Substitutions in a minibinder against a predicted amidohydrolase

The binder covers a surface of loops and helical segments, where aromatic and aliphatic side chains lie among polar groups and exposed backbone. The target is a predicted amidohydrolase from the Terrabacteria group, possibly a single domain of it. All structures and outcomes here are computed, and none has been checked by experiment.

Target sequence: MDDASTTFRVALAQVPISGDARVNGDTIRTAMRRASEAGARLVQLPEGALSGYAKNPITDWAEVDWGVVRSELESIMRLAAELELWVVLGSAHPLSSPRLPHNSVYVISDAGQVVDRYDKRRLSHTEVTEFYTAGSEPVVFDIDGYRFGLVVCVEINFPELFIEYAGLGVDCLLFSSYPVDSVFAVKARAYAAIHCYWVSMTNPSETSTFCPSSVFGPNGDILATVDGAEGVVTVELDRDAPEFDIALTKARPWRASVPSDPAYDTRSLDDPRSRDRTCL

Starting binder, 68 residues: KREFTPEDMERLEAMMEKLERKMEKKGLPSPETMERLRKQAKKDPEQAMRIVEHLLKLLDGLDDYDLF

Folding the sequences together gives this model.
């Protein structure tokens, strides 16, 4: 029996982000075509890829023409359908005046439809005070038997979100970012190892020397890194790869069972050597 | 074609040193960043200069609560 759903190809698009959504739309569409040529099923873009990221290059939302942002989004949706390519697209999402936008990731299907939107739930100090409205919900979606979750940038500092996605059965956590240091990669890699799932971190060109875009495997290995300032790199997610077998089939399920495993039932433990925390 | 002169390279190197000092002042790990910048400067020094300019501006505007 052949089963084409045993592997999944993700593309990471490390691209520049400007304050001009027309320029960004062109950049994104070029990356989408490169990802499609490389046989990717999904392309991931950085935080703020379409609208620009606050506070750099966007210093004031009045600078943003939301009609242009919407028009470029619609064009990207049409290209997604043409290429039969899923697109995970970072962008500010405008709300009704006077509310500040969400910091969002659009999930665009291979039919060219926005099927969900993740709104960043844990904002940085500057974001929550000056630029964005917080969201409240996780987002998961399934493609070809693989389950994806979404986290954004500073959310790397909130382990409860990564625990949540492990409980939701995520295979690959798509982490779109605008990193301010190299420690983002350390944290992303650690979560991949701890939860035994893939973490795909996609960052813009402008911050690539701080932290290049990378994919981390369920065993904590670095599977790919974008070399240089710009590029589209692909990774195969492969549940059956020998190097992931222990992580995926033993470590992850055992760690999920620990809270309810009878081996940890200590209610009947009645041992003076246990109770006396000072005995030798 | 525009030529990246030795004077331009000196300027880029000075900016990279400034960036390293600013990172260190904020407690940010810098060795990997500086290595990546040196590689980028060999490949495309004009792009490396734009990146360093961007990062200097980023660090100047960054709220310390946003670090780490």
């Amino acid at each position: 029996m052949d089963d084409a759903s045993t592997t999944f190809r993700v593309a990471l698009a490390q691209v520049p982000i400007s304050g001009d959504a027309r320029v960004n739309g062109d950049t994104i569409r070029t990356a989408m075509r490169r990802a499609s040529e490389a046989g990717a099923r999904l392309v991931q873009l950085p935080e703020g890829a379409l609208s620009g990221y606050a506070k750099n290059p966007i210093t004031d939302w009045a600078e943003v023409d939301w009609g242009v942002v919407r028009s470029e989004l619609e064009s990207i949706m049409r290209l997604a359908a043409e290429l039969e390519l899923w697109v995970v697209l970072g962008s500010a999402h405008p709300l009704s005046s006077p509310r500040l936008p969400h910091n969002s990731v659009y999930v665009i299907s291979d039919a060219g439809q926005v099927v969900d939107r993740y709104d960043k739930r844990r904002l940085s100090h500057t974001e929550v005070t000056e630029f964005y409205t917080a969201g409240s919900e996780p987002v998961v979606f399934d493609i070809d038997g693989y389950r994806f979750g979404l986290v954004v940038c500073v959310e790397i500092n909130f382990p409860e979100l990564f625990i949540e996605y492990a409980g939701l059965g995520v295979d690959c956590l798509l982490f779109s970012s605008y990193p301010v240091d190299s420690v983002f990669a350390v944290k992303a890699r650690a979560y991949a190892a701890i939860h035994c799932y893939w973490v795909s971190m996609t960052n813009p060109s402008e911050t690539s020397t701080f932290c290049p875009s990378s994919v981390f495997g369920p065993n904590g290995d670095i599977l790919a890194t974008v070399d240089g300032a710009e590029g589209v790199v692909t990774v195969e997610l492969d549940r059956d790869a020998p190097e992931f077998d222990i992580a995926l089939t033993k470590a992850r399920p055992w760690r999920a069972s620990v809270p309810s495993d009878p081996a940890y039932d200590t209610r009947s433990l009645d041992d003076p050597r246990s109770r006396d925390r000072t005995c030798l | 074609k525009r030529e990246f002169t030795p004077e331009d390279m000196e300027r880029l190197e000075a900016m990279m040193e400034k960036l390293e000092r600013k990172m260190e002042k904020k407690g940010l790990p810098s060795p990997e960043t500086m290595e990546r910048l040196r590689k980028q400067a060999k490949k495309d020094p004009e792009q490396a200069m734009r990146i360093v300019e961007h990062l200097l501006k980023l660090l100047d505007g960054l709220d310390d609560y946003d670090l780490f």

Below, numbered residues belong to the target unless labelled as the binder's, and substitutions are always in the binder. Initially, the binder's second helix lies along T209, its third crosses Y178 and F210, and its tail reaches H125. Each variant is compared with the baseline, the best design up to that point.

The first variant carries L to V at position 55, L to K at 59 and D to N at 63. Predicted affinity worsens greatly. Both leucines, in the third helix, originally rest on F210, and the tail aspartate hydrogen bonds to H125. The variant has no reliably modelled placement, so lost nonpolar cover of F210 is only a possible cause.

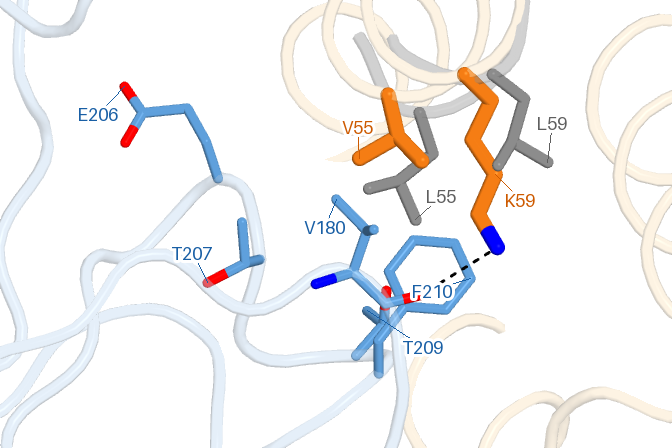
L to V at 55 and L to K at 59 near T209 and F210, with old side chains gray, new ones orange and target residues blue. Throughout, dashed lines are the polar contacts of just the one model drawn; the text follows the consensus of the predictions, so the two can differ.

With L to A at position 59 and G to A at 61, predicted binding deteriorates versus the baseline. Alanine at 59 no longer reaches F210, while 61 trades a backbone hydrogen bond to K55 for packing against it. Binder P29 also leaves V183.

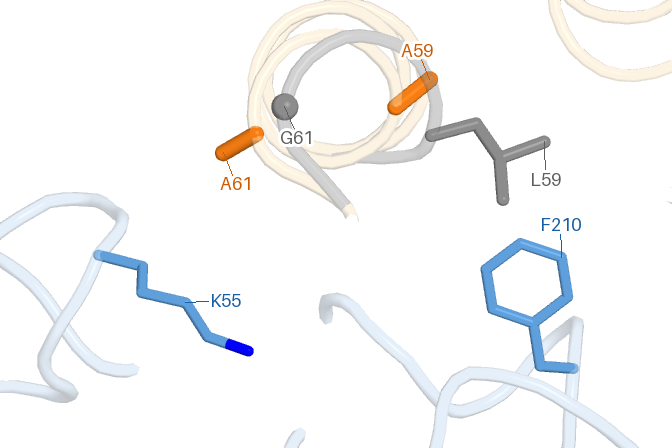
G to A at 61 and L to A at 59, with K55 and F210.

Predicted binding, given Q to E at position 40 and L to Y at 58, rises. Position 40 gives up its hydrogen bond to the A229 backbone. The tyrosine retains leucine's contacts with Y178 and F210, adds V180 and T207, and hydrogen bonds to the Y178 backbone. A ring with a polar tip plausibly suits this mixed surface, although the substitutions are not tested separately. Both enter the baseline.

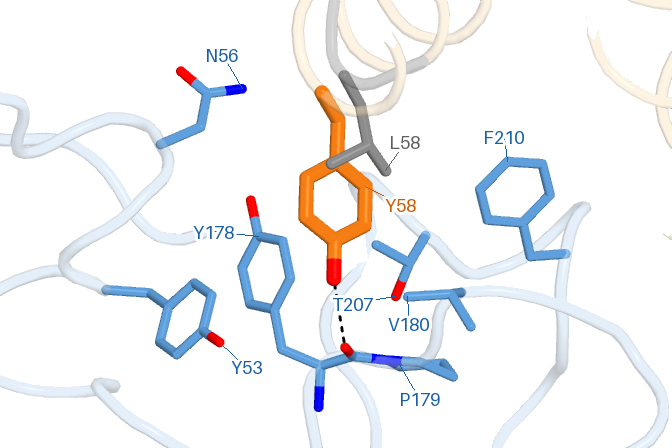
L to Y at 58, with Y178, V180, T207 and F210.

The next variant combines K to R at position 43 with G to S at 61. Predicted affinity improves. The lysine, in the second helix, only grazes G228, whereas arginine forms a salt bridge with D227. Serine rests against K55, where glycine has no persistent contact in this baseline. Either may help, and both are kept.

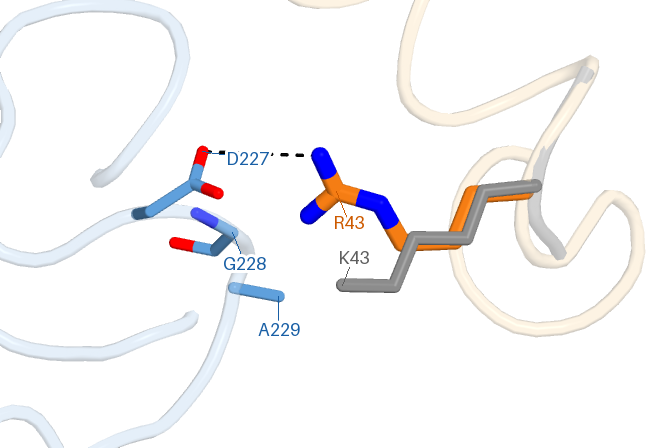
K to R at 43, with D227, G228 and A229.

With P to G at position 6, H to F at 54 and Y to W at 65, modelled binding falls below the baseline. Phenylalanine contacts N56, Y178 and E206 but cannot make histidine's hydrogen bonds to the first two. Either ring at 65 lies against H125, and position 6 stays off the interface. The cost cannot be assigned to one substitution.

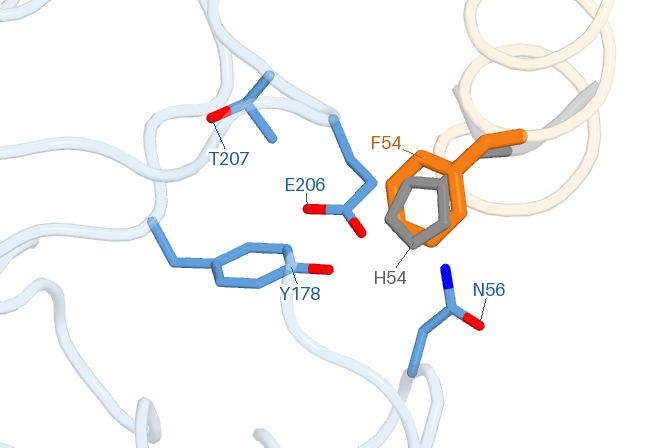
H to F at 54, with N56, Y178 and E206.

Expected binding, given L to K at position 55 and Y to F at 65, drops sharply. Lysine keeps F210 and exchanges T207 for a hydrogen bond to T209, while 65 stays on H125. Binder R36 loses its bond to the T209 backbone, and binder Y58 leaves T207. A charge at 55 may disturb these neighbours.

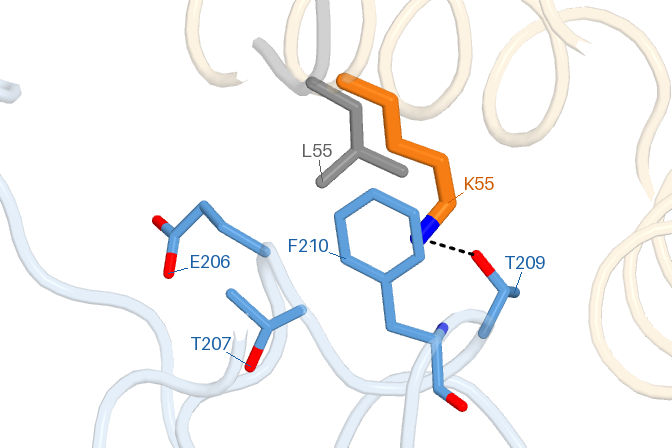
L to K at 55, with T207, T209 and F210.

Another variant pairs L to V at position 55 with Y to K at 58. Predicted affinity is much worse. The shorter valine reaches F210 but not T207. Lysine retains Y178 and V180, yet loses T207, F210 and the backbone hydrogen bond, probably leaving this patch poorly filled.

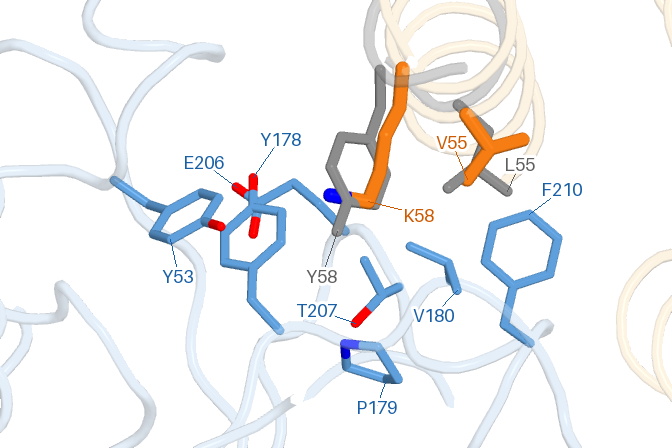
Y to K at 58 and L to V at 55, with Y178, V180, T207 and F210.

With R to W at position 43 and Y to F at 58, computed binding weakens relative to the baseline. Tryptophan forfeits the D227 salt bridge and finds no lasting partner. Phenylalanine preserves tyrosine's packing and adds Y53, but lacks the hydroxyl for bonding to Y178. Either polar loss could be responsible.

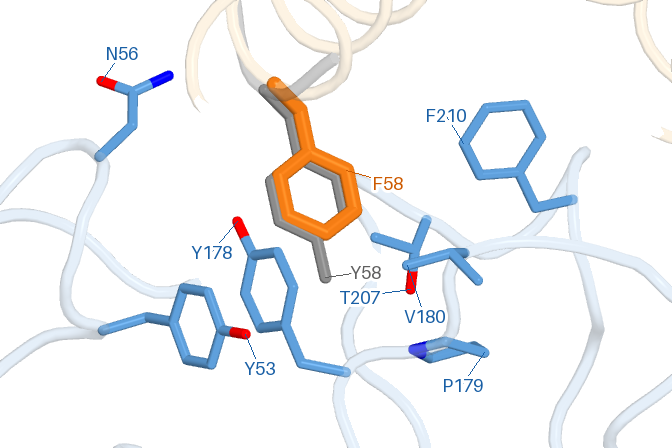
Y to F at 58, with Y53, Y178, V180 and F210.

Predicted binding, given Y to L at position 58 and D to S at 63, drops. Of tyrosine's partners, leucine touches only Y178, without a hydrogen bond. Serine merely brushes H125 and T126, where aspartate bonds to H125. The result is consistent with tyrosine contributing to the earlier gain.

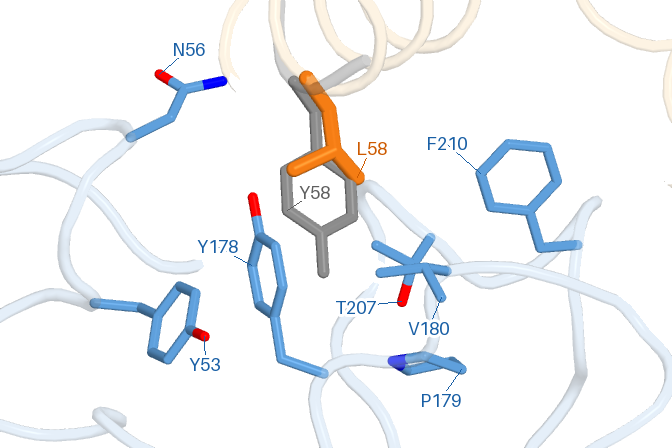
Y to L at 58, with Y178, V180, T207 and F210.

H to F at position 54, Y to W at 58 and Y to W at 65 are next combined. Predicted affinity worsens. Position 54 loses both hydrogen bonds, and 65 remains on H125. Tryptophan at 58 gains Y53 and N56, leaves T207, and bonds to the backbone of P179 instead of Y178. Binder L55 also leaves T207, and binder D66 loses its bond to S124, suggesting that the added bulk shifts the fit.

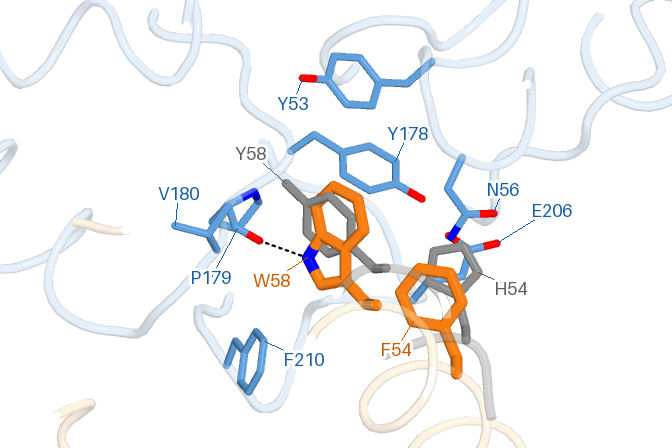
Y to W at 58 and H to F at 54, with Y178, P179 and E206.

With T to D at position 33 and D to I at 63, predicted binding deteriorates severely versus the baseline. The threonine, in the second helix, bonds to the T209 backbone and nestles against T209 and F210, where a carboxylate may be hard to bury. Isoleucine cannot replace aspartate's bond to H125. No dependable complex is modelled, so these explanations are tentative.

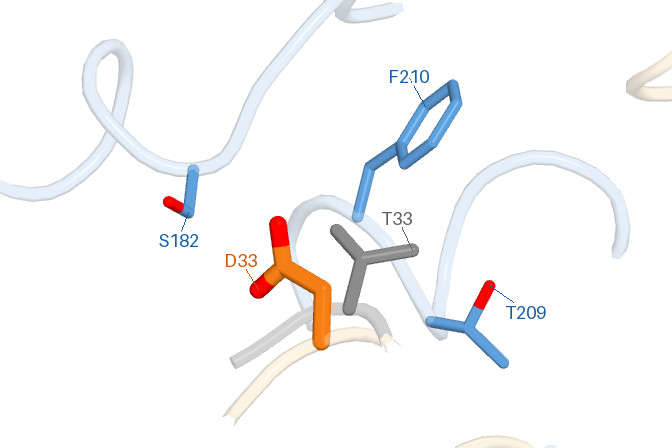
T to D at 33, with S182, T209 and F210.

Modelled binding, given L to V at position 28 and F to W at 68, declines. Valine, in a loop, keeps leucine's contact with D181. The terminal residue loses its backbone hydrogen bond to N157, perhaps because the larger ring displaces the chain end.

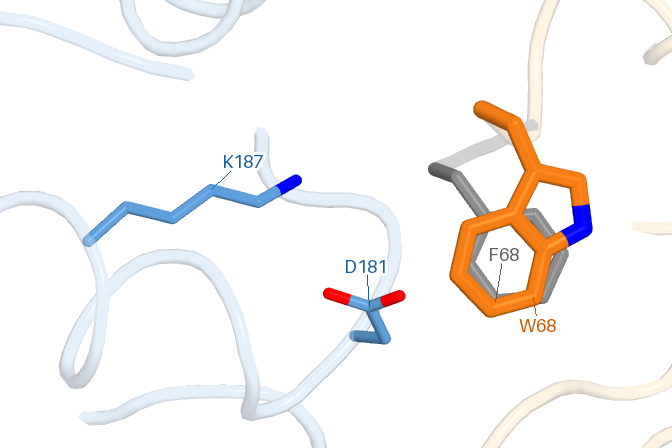
F to W at 68, with D181 and K187.

A further variant carries E to L at position 13, H to F at 54 and L to Q at 55. Predicted affinity improves. Glutamine leaves T207 but stays on F210 and hydrogen bonds to T209 and the E206 backbone. Phenylalanine replaces histidine's hydrogen bonds with packing, binder L67 gains V180, and position 13 remains off the interface. Since phenylalanine at 54 also appears in two weaker variants, the neutral amide at 55 is the likelier contributor. All three join the baseline.

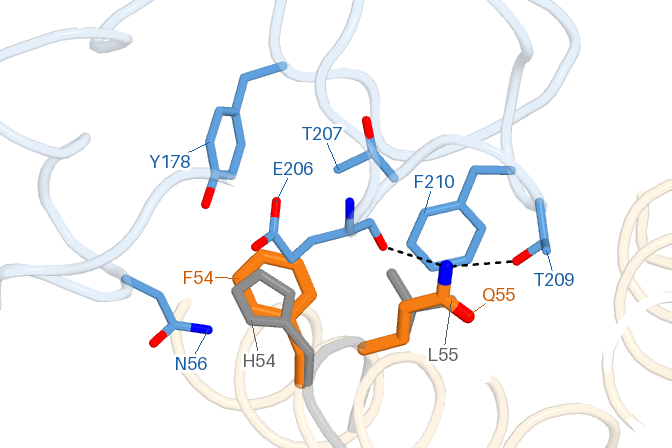
H to F at 54 and L to Q at 55, with Y178, E206, T209 and F210.

With R to N at position 36 and L to Y at 37, expected binding falls far below the baseline. Asparagine keeps arginine's bond to the T209 backbone but loses the one to F210, along with packing on T209 and P212. Tyrosine, like leucine, touches T209. Despite gains elsewhere, binder T33 leaves T209 and binder M23 leaves F210, suggesting a looser grip on this segment.

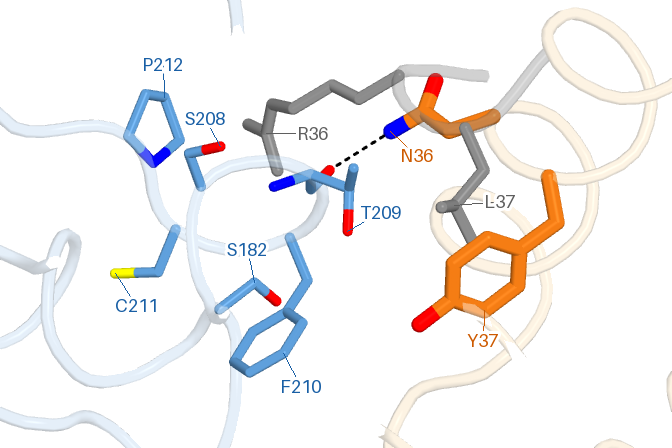
R to N at 36 and L to Y at 37, with T209, F210 and P212.

Predicted binding, given F to D at position 54 and Q to I at 55, drops steeply. Aspartate loses N56 and Y178 and sits close to E206, where like charges probably repel. Isoleucine still touches F210 but cannot make glutamine's hydrogen bonds.

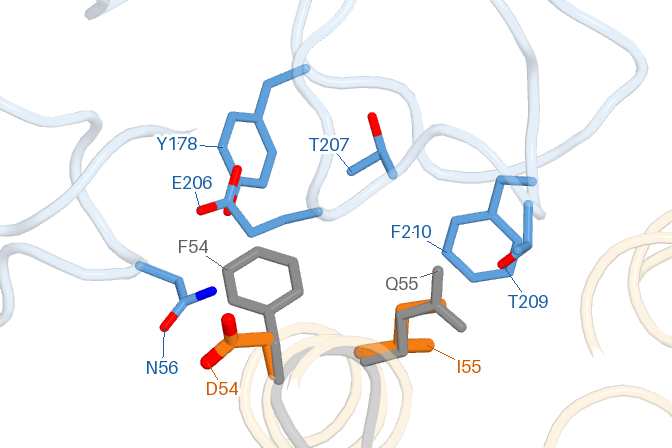
F to D at 54 and Q to I at 55, with E206, T209 and F210.

E to Y at position 32 is then paired with Y to A at 58. Predicted affinity worsens greatly. Position 32 is peripheral with either residue. Alanine abandons Y178 and V180, and binder L67 also leaves V180, so removal of the ring at 58 is the more likely cause.

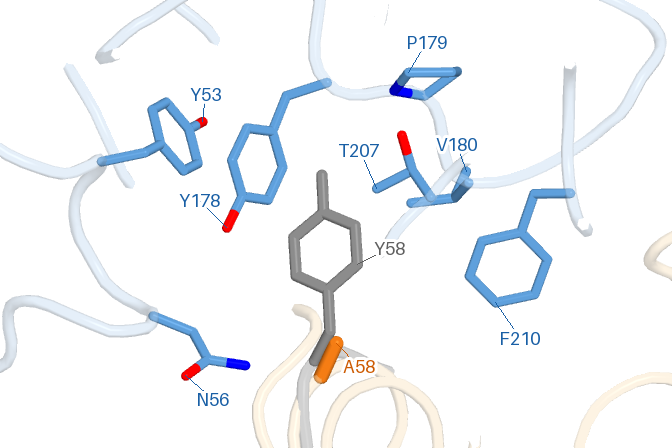
Y to A at 58, with N56, Y178 and V180.

With D to Y at position 63 and F to V at 68, predicted binding holds roughly steady, and the baseline is retained. Tyrosine loses the H125 hydrogen bond, while valine preserves the backbone bond to N157. Binder D66 loses bonds to S124 and H125, and binder L62 leaves V180. New contacts from binder L28 to V180 and binder E32 to S182 may compensate.

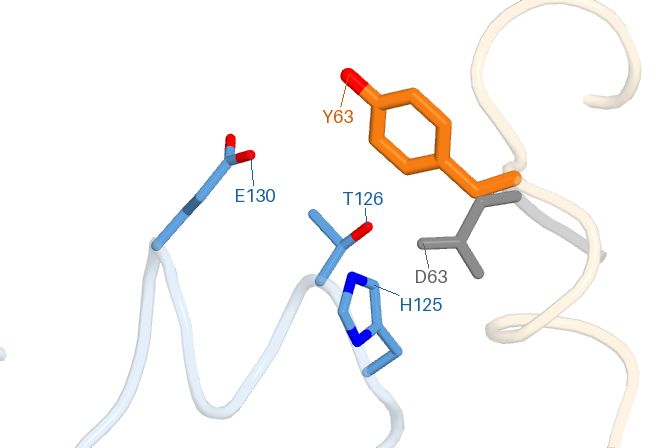
D to Y at 63, with H125, T126 and E130.

The best design overall is predicted to bind far better than the start and has a confidently modelled interface. It carries binder L13, E40, R43, F54, Q55, Y58 and S61.

Final sequence: KREFTPEDMERLLAMMEKLERKMEKKGLPSPETMERLRKEAKRDPEQAMRIVEFQLKYLDSLDDYDLF

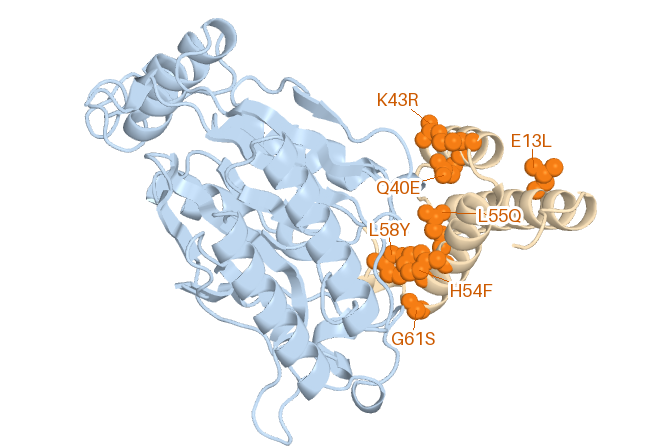
The final complex, with the target pale blue, the binder pale orange and substituted side chains as orange spheres.

The predictions favor a binder that covers Y178, V180 and F210 while hydrogen bonding to the nearby target backbone. Tyrosine at 58 supplies both kinds of contact, and every variant replacing it fares worse. Position 55 appears to want a neutral amide that reaches E206 and T209. Threonine at 33, arginine at 36 and leucines at 37 and 59 hold T209 and F210, and arginine at 43 pairs with D227. Position 54 accommodates a ring, with no clear preference between histidine and phenylalanine. In the tail, binder D66 bonds to S124 through T126, while 63 and 68 tolerate some change.

The predictions disfavor acid at 54 beside E206, acid at 33, lysine or beta-branched residues at 55, shorter side chains at 36, 58 and 59, and tryptophan at 68. Because every variant combines substitutions, these preferences remain inferences.